Target: a TetR family transcriptional regulator.

Target sequence: MARNVEFDETAAIQKAMEVFWEKGYHGTSLRDLTEAMKINSSSLYNTLGDKQELFVKCVNHYTEIRKNDLQAREKNSGSSLNTLKTYIDDAVSVIISGENSCMAIKTAFEAAVDDQRIKDILKADSDYAYQFIRNNIAKAMDAGEISKEEDPELLADYFISTWTGWHESFLLHQDPLKIKKMAAYFVKQLTK

Starting minibinder sequence: GWEEIKAQVPSMDIGELNRGLFHVRIALASGKISPEERAQATDVKKALREELAKKRAEARAAQ

The two are predicted to dock like this:
């Protein structure tokens, strides 16, 4: 028996993410979701759960997208130092453009609904991003691109802190050249 | 396609630009896009970010 309205769960979750992104968690009705996902309420509940369960799946899918992006950066950059440089360049572009940052998105997800699953998913995402930075610094050290006298955990923590500071500086001063100069200085310090 | 999206960028508002950036990030995270599609999507991402920066600067100047 086809219960058994077949659908692509990943595509459905992506459509749900788009609706939540546009309308927010509380502003999204179940009808908004079923129309966007092109499934009926019964198929939604049987496969993906209620609105809150669906939202948890959306948050998880978002962090999977970020993990895949980080993995793709390593494959496409040629070296660990270049992976770090392009990651930093992208971070600068996010700040200067005013594109929604990962930090702003995570704050929005945590504020949308009080659910320990969301907190755990976002913590794991943050841990993965930290390890991505830390591991690429360590690999660049092994390759002789960054001094072996550096401390990769400390540099990763320092980068994350200074990145947060770049964000705050741009909110206050609206000076793209200042952000670019601070990022260039950090990259210069990595390669001393 | 990506070229059609790029042509529409100058007419997009801030909400549309952020939504477009979200779609581009999903596409770039896919393990199944060709190098040509990746290059096109990356080019569109750059265009979206440039227009978003322009629109935000215009909004600030109008305040």
């Amino acid at each position: 028996m086809a219960r058994n309205v077949e659908f692509d769960e990943t595509a459905a979750i992506q459509k749900a993410m788009e609706v939540f992104w546009e309308k927010g968690y509380h502003g999204t009705s179940l009808r908004d979701l079923t129309e966007a996902m092109k499934i009926n309420s019964s198929s939604l509940y049987n496969t993906l759960g209620d609105k809150q369960e669906l939202f948890v799946k959306c948050v998880n899918h978002y962090t999977e997208i970020r993990k895949n992006d980080l993995q793709a950066r390593e494959k496409n950059s040629g070296s660990s130092l270049n992976t770090l440089k392009t990651y930093i360049d992208d971070a600068v572009s996010v700040i200067i453009s005013g594109e929604n940052s990962c930090m702003a998105i995570k704050t929005a997800f945590e504020a949308a609904v009080d659910d320990q699953r969301i907190k755990d998913i976002l913590k794991a995402d943050s841990d993965y991003a930290y390890q991505f930075i830390r591991n690429n610094i360590a690999k660049a050290m092994d390759a002789g691109e960054i001094s072996k006298e550096e401390d990769p955990e400390l540099l990763a923590d320092y980068f994350i802190s200074t990145w947060t500071g770049w964000h705050e500086s741009f909110l206050l001063h609206q000076d793209p050249l200042k952000i670019k100069k601070m990022a260039a200085y950090f990259v210069k310090q990595l390669t001393k | 396609g990506w070229e059609e999206i790029k042509a529409q960028v100058p007419s997009m508002d801030i909400g549309e630009l952020n939504r477009g950036l979200f779609h581009v990030r999903i596409a770039l995270a896919s393990g199944k896009i060709s190098p040509e599609e990746r290059a096109q999507a990356t080019d569109v991402k750059k265009a979206l970010r440039e227009e978003l920066a322009k629109k935000r600067a215009e909004a600030r100047a109008a305040q």

All structures and effects on binding described here were computed, and none has been tested by experiment.

With Leu21Arg/Arg49Asn in the starting design, predicted binding was severely compromised. Binder Leu21, on helix 2, had rested against target Glu99, while Arg49, on helix 3, had formed salt bridges with target Asp90 and Glu99. The mutant could not be placed reliably, and neither swap could be blamed alone.

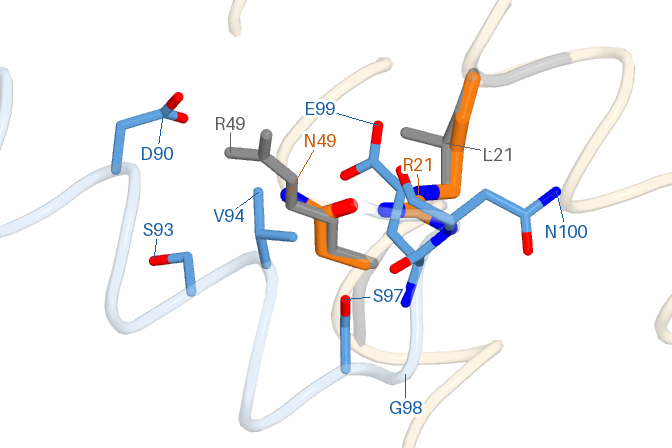
Leu21Arg/Arg49Asn laid onto the starting pose near target Asp90 and Glu99, with old side chains gray, new ones orange and target residues blue. Throughout, dashed lines are the polar contacts of just the one model drawn; the description keeps to bonds found in a majority of the models.

When Arg49Met/Leu52Ile was introduced into the starting design, modelled binding declined sharply. Binder Leu52, a turn beyond Arg49, had lain against target Ser97 and Glu99. No dependable pose emerged; losing polarity at 49 or moving the branch nearer the backbone at 52 could have been responsible.

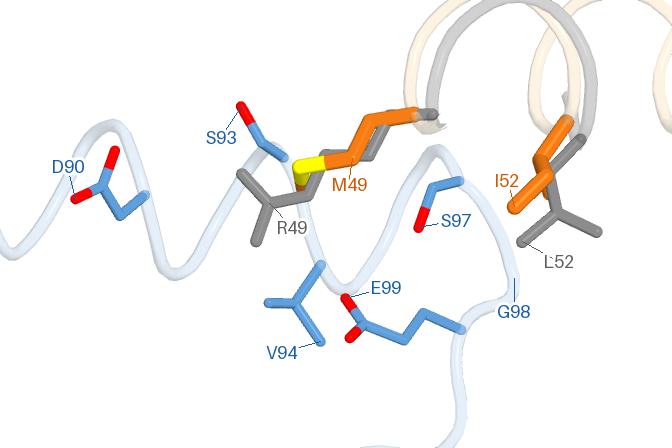
Arg49Met/Leu52Ile beside target Asp90, Ser97 and Glu99.

For Arg49Gln alone, the predicted change in binding was a large increase. Glutamine gave up the salt bridges but still packed against target Ser93 and Ser97, and hydrogen-bonded to Glu99. Binder Arg25 gained a salt bridge to target Asp90, despite nearing target Arg73, and binder Arg38 reached target Asn76. A neutral amide may have eased the crowding of positive charge around binder Arg25 and Lys45. This mutant became the running best.

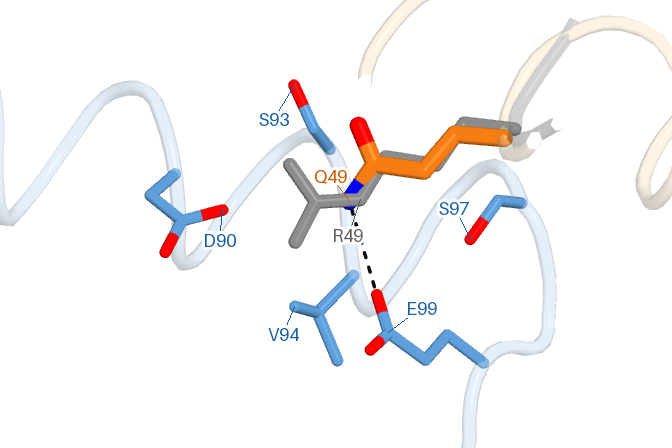
Arg49Gln among target Asp90, Ser93, Ser97 and Glu99.

Leu21Lys gave a large predicted loss of affinity and no trustworthy pose. Although lysine might have paired with target Glu99, the result suggested that leucine's nonpolar packing against that residue mattered more than an opposite charge.

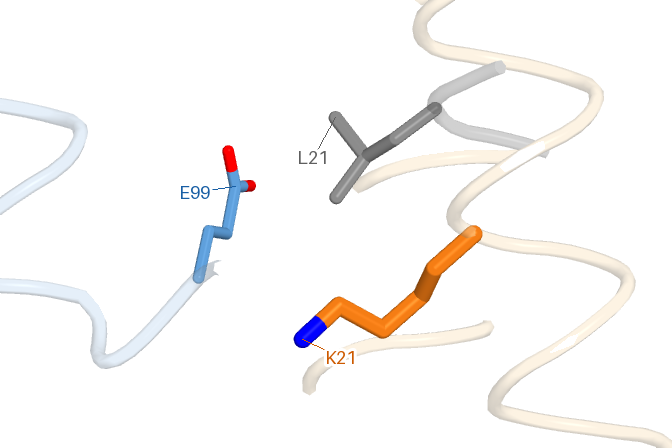
Leu21Lys next to target Glu99.

Owing to His23Leu/Gln49Met, the modelled complex weakened greatly. Binder His23, on helix 2, had hydrogen-bonded to target Glu18, which leucine only grazed. Methionine lay against target Ser93, Val94 and Ser97 but lacked the bond to Glu99. The added packing, and a new salt bridge from binder Arg19 to target Glu18, apparently could not offset the lost hydrogen bonds.

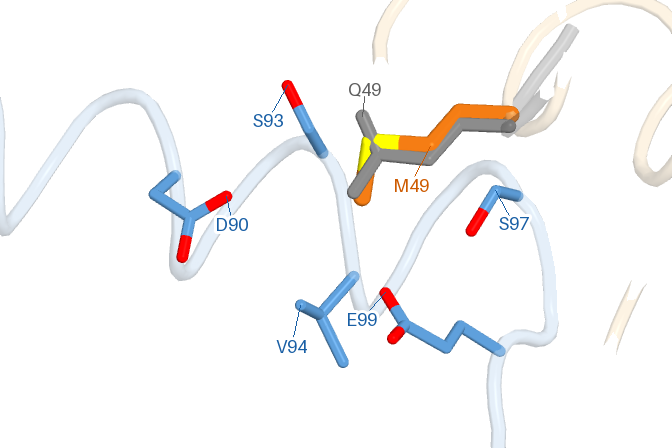
Gln49Met against target Ser93, Val94, Ser97 and Glu99.

With Gln49Thr/Leu52Phe, binding was expected to be far poorer, and the binder's placement was uncertain. Threonine may have been too short to reach target Glu99, or phenylalanine too bulky for leucine's place against target Ser97 and Glu99.

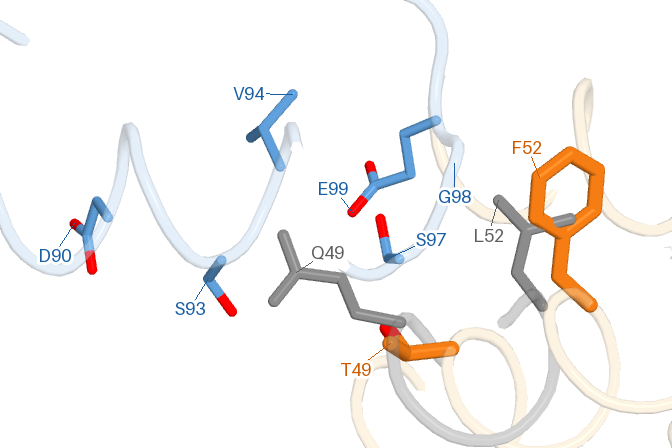
Gln49Thr/Leu52Phe near target Ser93, Ser97 and Glu99.

When Arg56Gln was introduced into helix 3 of the running best, predicted binding fell steeply. Glutamine kept the hydrogen bond to the backbone of target Gly98 but lost arginine's packing there. Other contacts shifted in both directions, so the value of the longer side chain remained an inference.

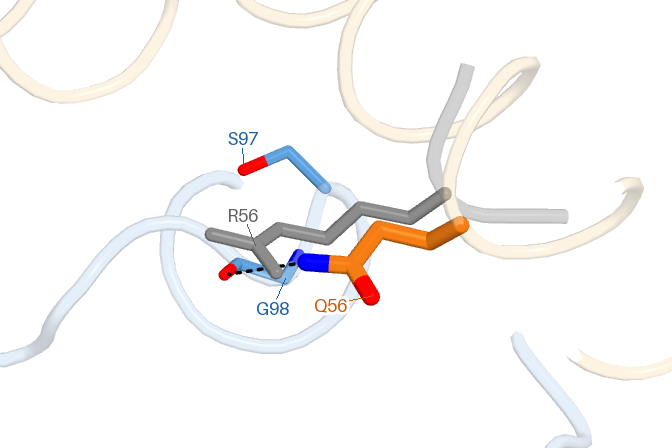
Arg56Gln beside target Ser97 and Gly98.

For Arg60Glu, the computed change was a large decrease in binding, with no reliable pose. Binder Arg60, near the end of helix 3, had both packed against and hydrogen-bonded to target Gln174. Glutamate, shorter and unable to donate a hydrogen bond, probably could not replace it.

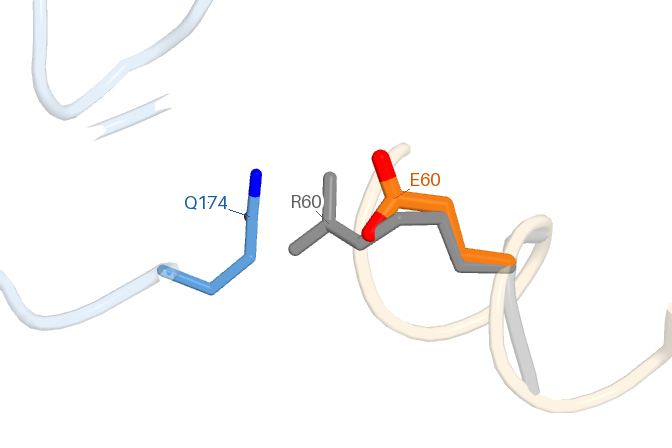
Arg60Glu laid onto the earlier pose next to target Gln174.

Leu28Lys brought a large predicted loss of affinity. The helix 2 leucine had only brushed target Ala72, and lysine found no lasting partner. However, binder Arg25 lost its salt bridge to target Asp90, and binder Ala29 its packing on target Asn68, suggesting that the added charge disturbed its neighbours.

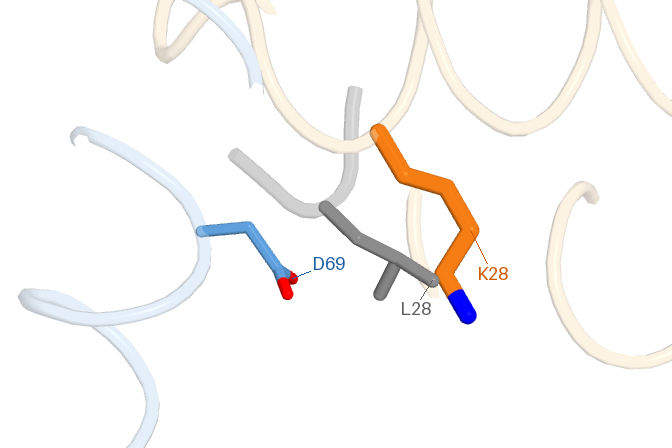
Leu28Lys near target Asp69.

Owing to Gln49Leu/Leu52Thr, the complex was predicted to be much weaker, and its geometry was unresolved. The swaps removed the amide that bonded to target Glu99 and shrank the nonpolar side chain covering target Ser97 and Glu99. Either could have caused the loss.

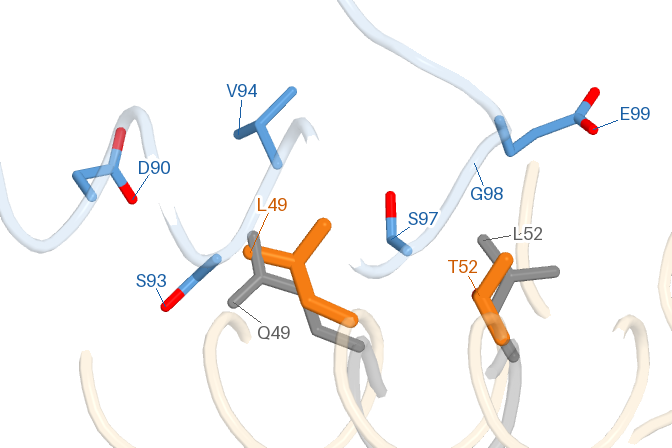
Gln49Leu/Leu52Thr alongside target Ser93, Ser97 and Glu99.

With Arg25Lys, modelled binding was badly compromised, and no convincing pose remained. From helix 2, the arginine had bridged target Asp90 and Glu99. Lysine preserved the charge, so the reach and breadth of the guanidinium group were probably needed to span these carboxylates.

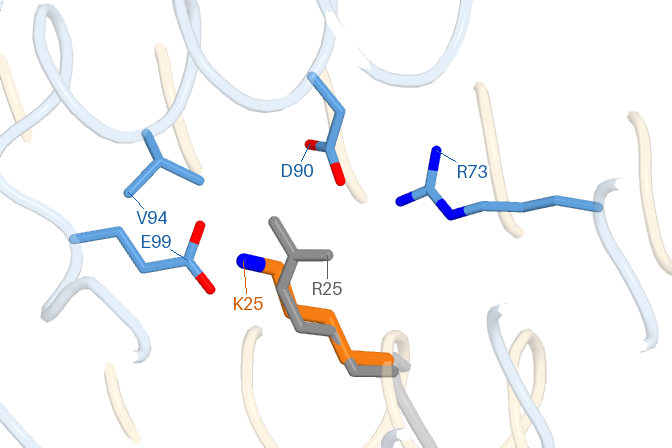
Arg25Lys laid onto the earlier pose among target Arg73, Asp90 and Glu99.

When Gln49Arg/Ala62Gln was introduced, predicted binding dropped sharply. Arginine restored its salt bridges to target Asp90 and Glu99, while binder position 62, at the tip of helix 3, had no stable contact before or after. The result agreed with the earlier single swap at 49: salt bridges there did not make a better design.

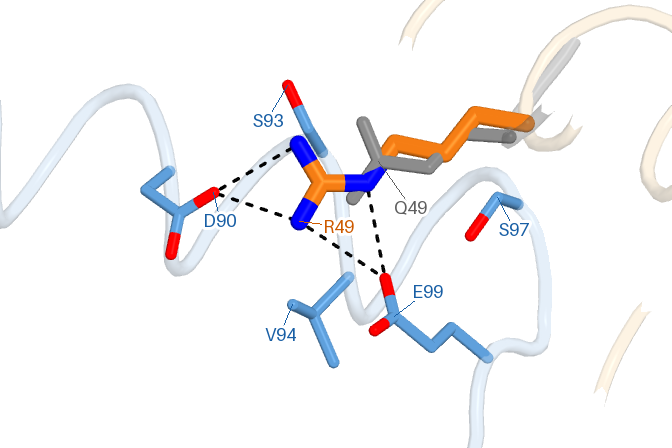
Gln49Arg facing target Asp90, Ser93, Ser97 and Glu99.

For Ile33Leu/Arg38Tyr, the computed change was an increase in binding. Binder position 33, in a loop, held no lasting contact either way. On helix 3, tyrosine kept arginine's contact with target Asn76 and added Ala72. Farther along, binder Gln49 gained a hydrogen bond to target Asp90, Ala53 met target Ile96, and Arg56 bonded to the backbone of target Ser97. The ring may have seated the helix better, though the swaps were not separated. Both joined Gln49 in the running best.

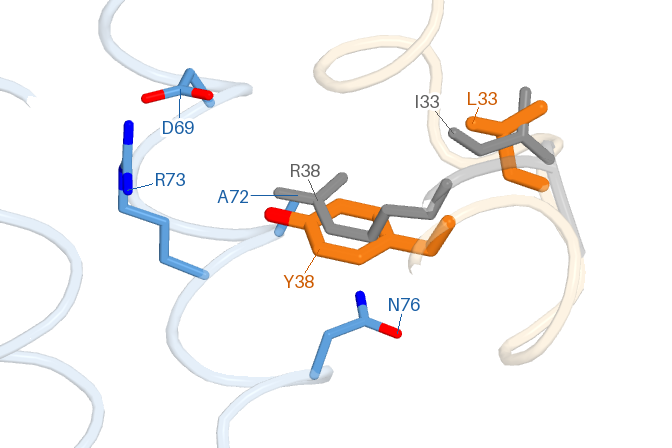
Ile33Leu/Arg38Tyr with target Asp69, Ala72, Arg73 and Asn76.

Tyr38Ser produced a large predicted loss of affinity. Serine no longer engaged target Ala72 or Asn76, and the contacts just gained along helix 3 disappeared, although binder Ala53 formed a backbone hydrogen bond with target Ser97. This single swap supported a role for the ring in positioning the helix.

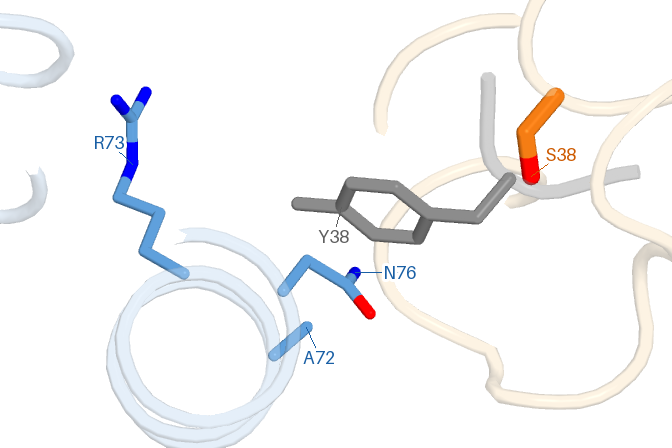
Tyr38Ser opposite target Ala72, Arg73 and Asn76.

After Lys46Thr, the modelled complex stayed about as strong as before. The helix 3 lysine had only skimmed target Asp89, and threonine made no persistent contact, consistent with a peripheral position. The swap was not kept.

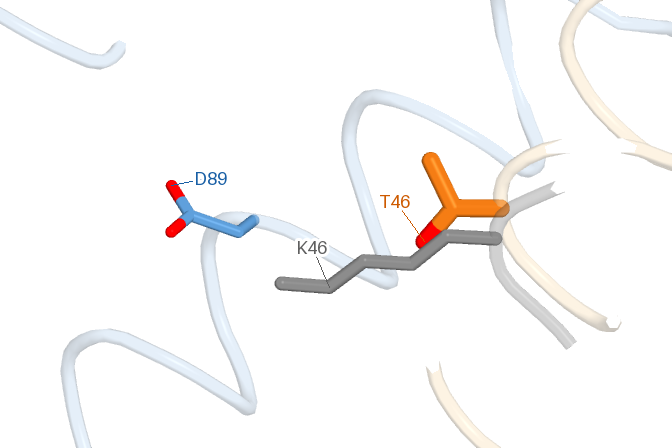
Lys46Thr near target Asp89.

With Phe22Met/His23Asp in helix 2, predicted binding was essentially untouched. Phenylalanine had covered target Met17, Glu18 and Trp21, whereas methionine touched only Met17. Aspartate replaced the hydrogen bond to target Glu18 with a nearby like charge. The contacts did not explain this tolerance, and the running best was unchanged.

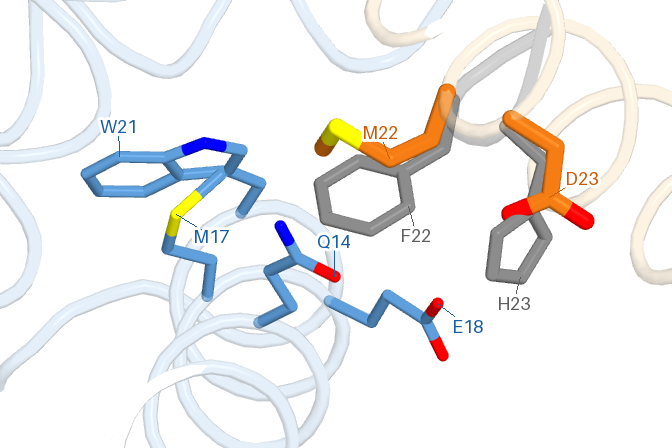
Phe22Met/His23Asp beside target Met17, Glu18 and Trp21.

When Asn18Gln/Tyr38Asn was introduced, modelled binding declined. On helix 2, glutamine kept the hydrogen bond to the backbone of target Asn100, bonded to that of Gly98 as well, and leaned on Glu99. Asparagine at binder position 38 lost hold of target Ala72 and Asn76, and the same helix 3 contacts vanished as with serine. Losing the ring probably outweighed any benefit at 18.

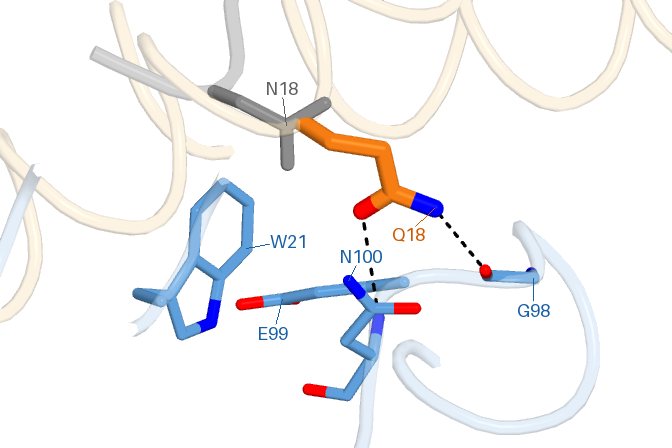
Asn18Gln next to target Gly98, Glu99 and Asn100.

The best design overall carried Ile33Leu/Arg38Tyr/Arg49Gln. Its modelled interface was confident, and its predicted binding was far better than that of the start.

Final sequence: GWEEIKAQVPSMDIGELNRGLFHVRIALASGKLSPEEYAQATDVKKALQEELAKKRAEARAAQ

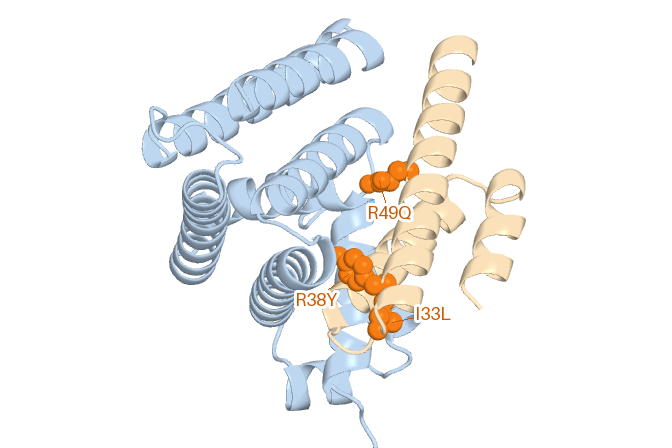
The whole final complex, with the target pale blue, the binder pale orange and the side chains of Ile33Leu/Arg38Tyr/Arg49Gln as orange spheres.

The predictions favored a binder that met target Asp90 and Glu99 with arginine at 25 and a neutral, hydrogen-bonding glutamine at 49. They favored leucine at 21 against target Glu99, tyrosine at 38 over target Ala72 and Asn76, and arginines at 56 and 60 reaching target Gly98 and Gln174, respectively. Leucine also seemed preferable at binder position 52, though it was only changed together with 49. Binder position 46 tolerated threonine, and 22 and 23 tolerated one joint replacement. The changes to avoid in the binder were lysine at 21, 25 or 28, arginine at 49, small polar residues at 38, glutamine at 56 and glutamate at 60. Shorter or nonpolar side chains at 49 also looked unfavorable, on the weaker evidence of paired swaps.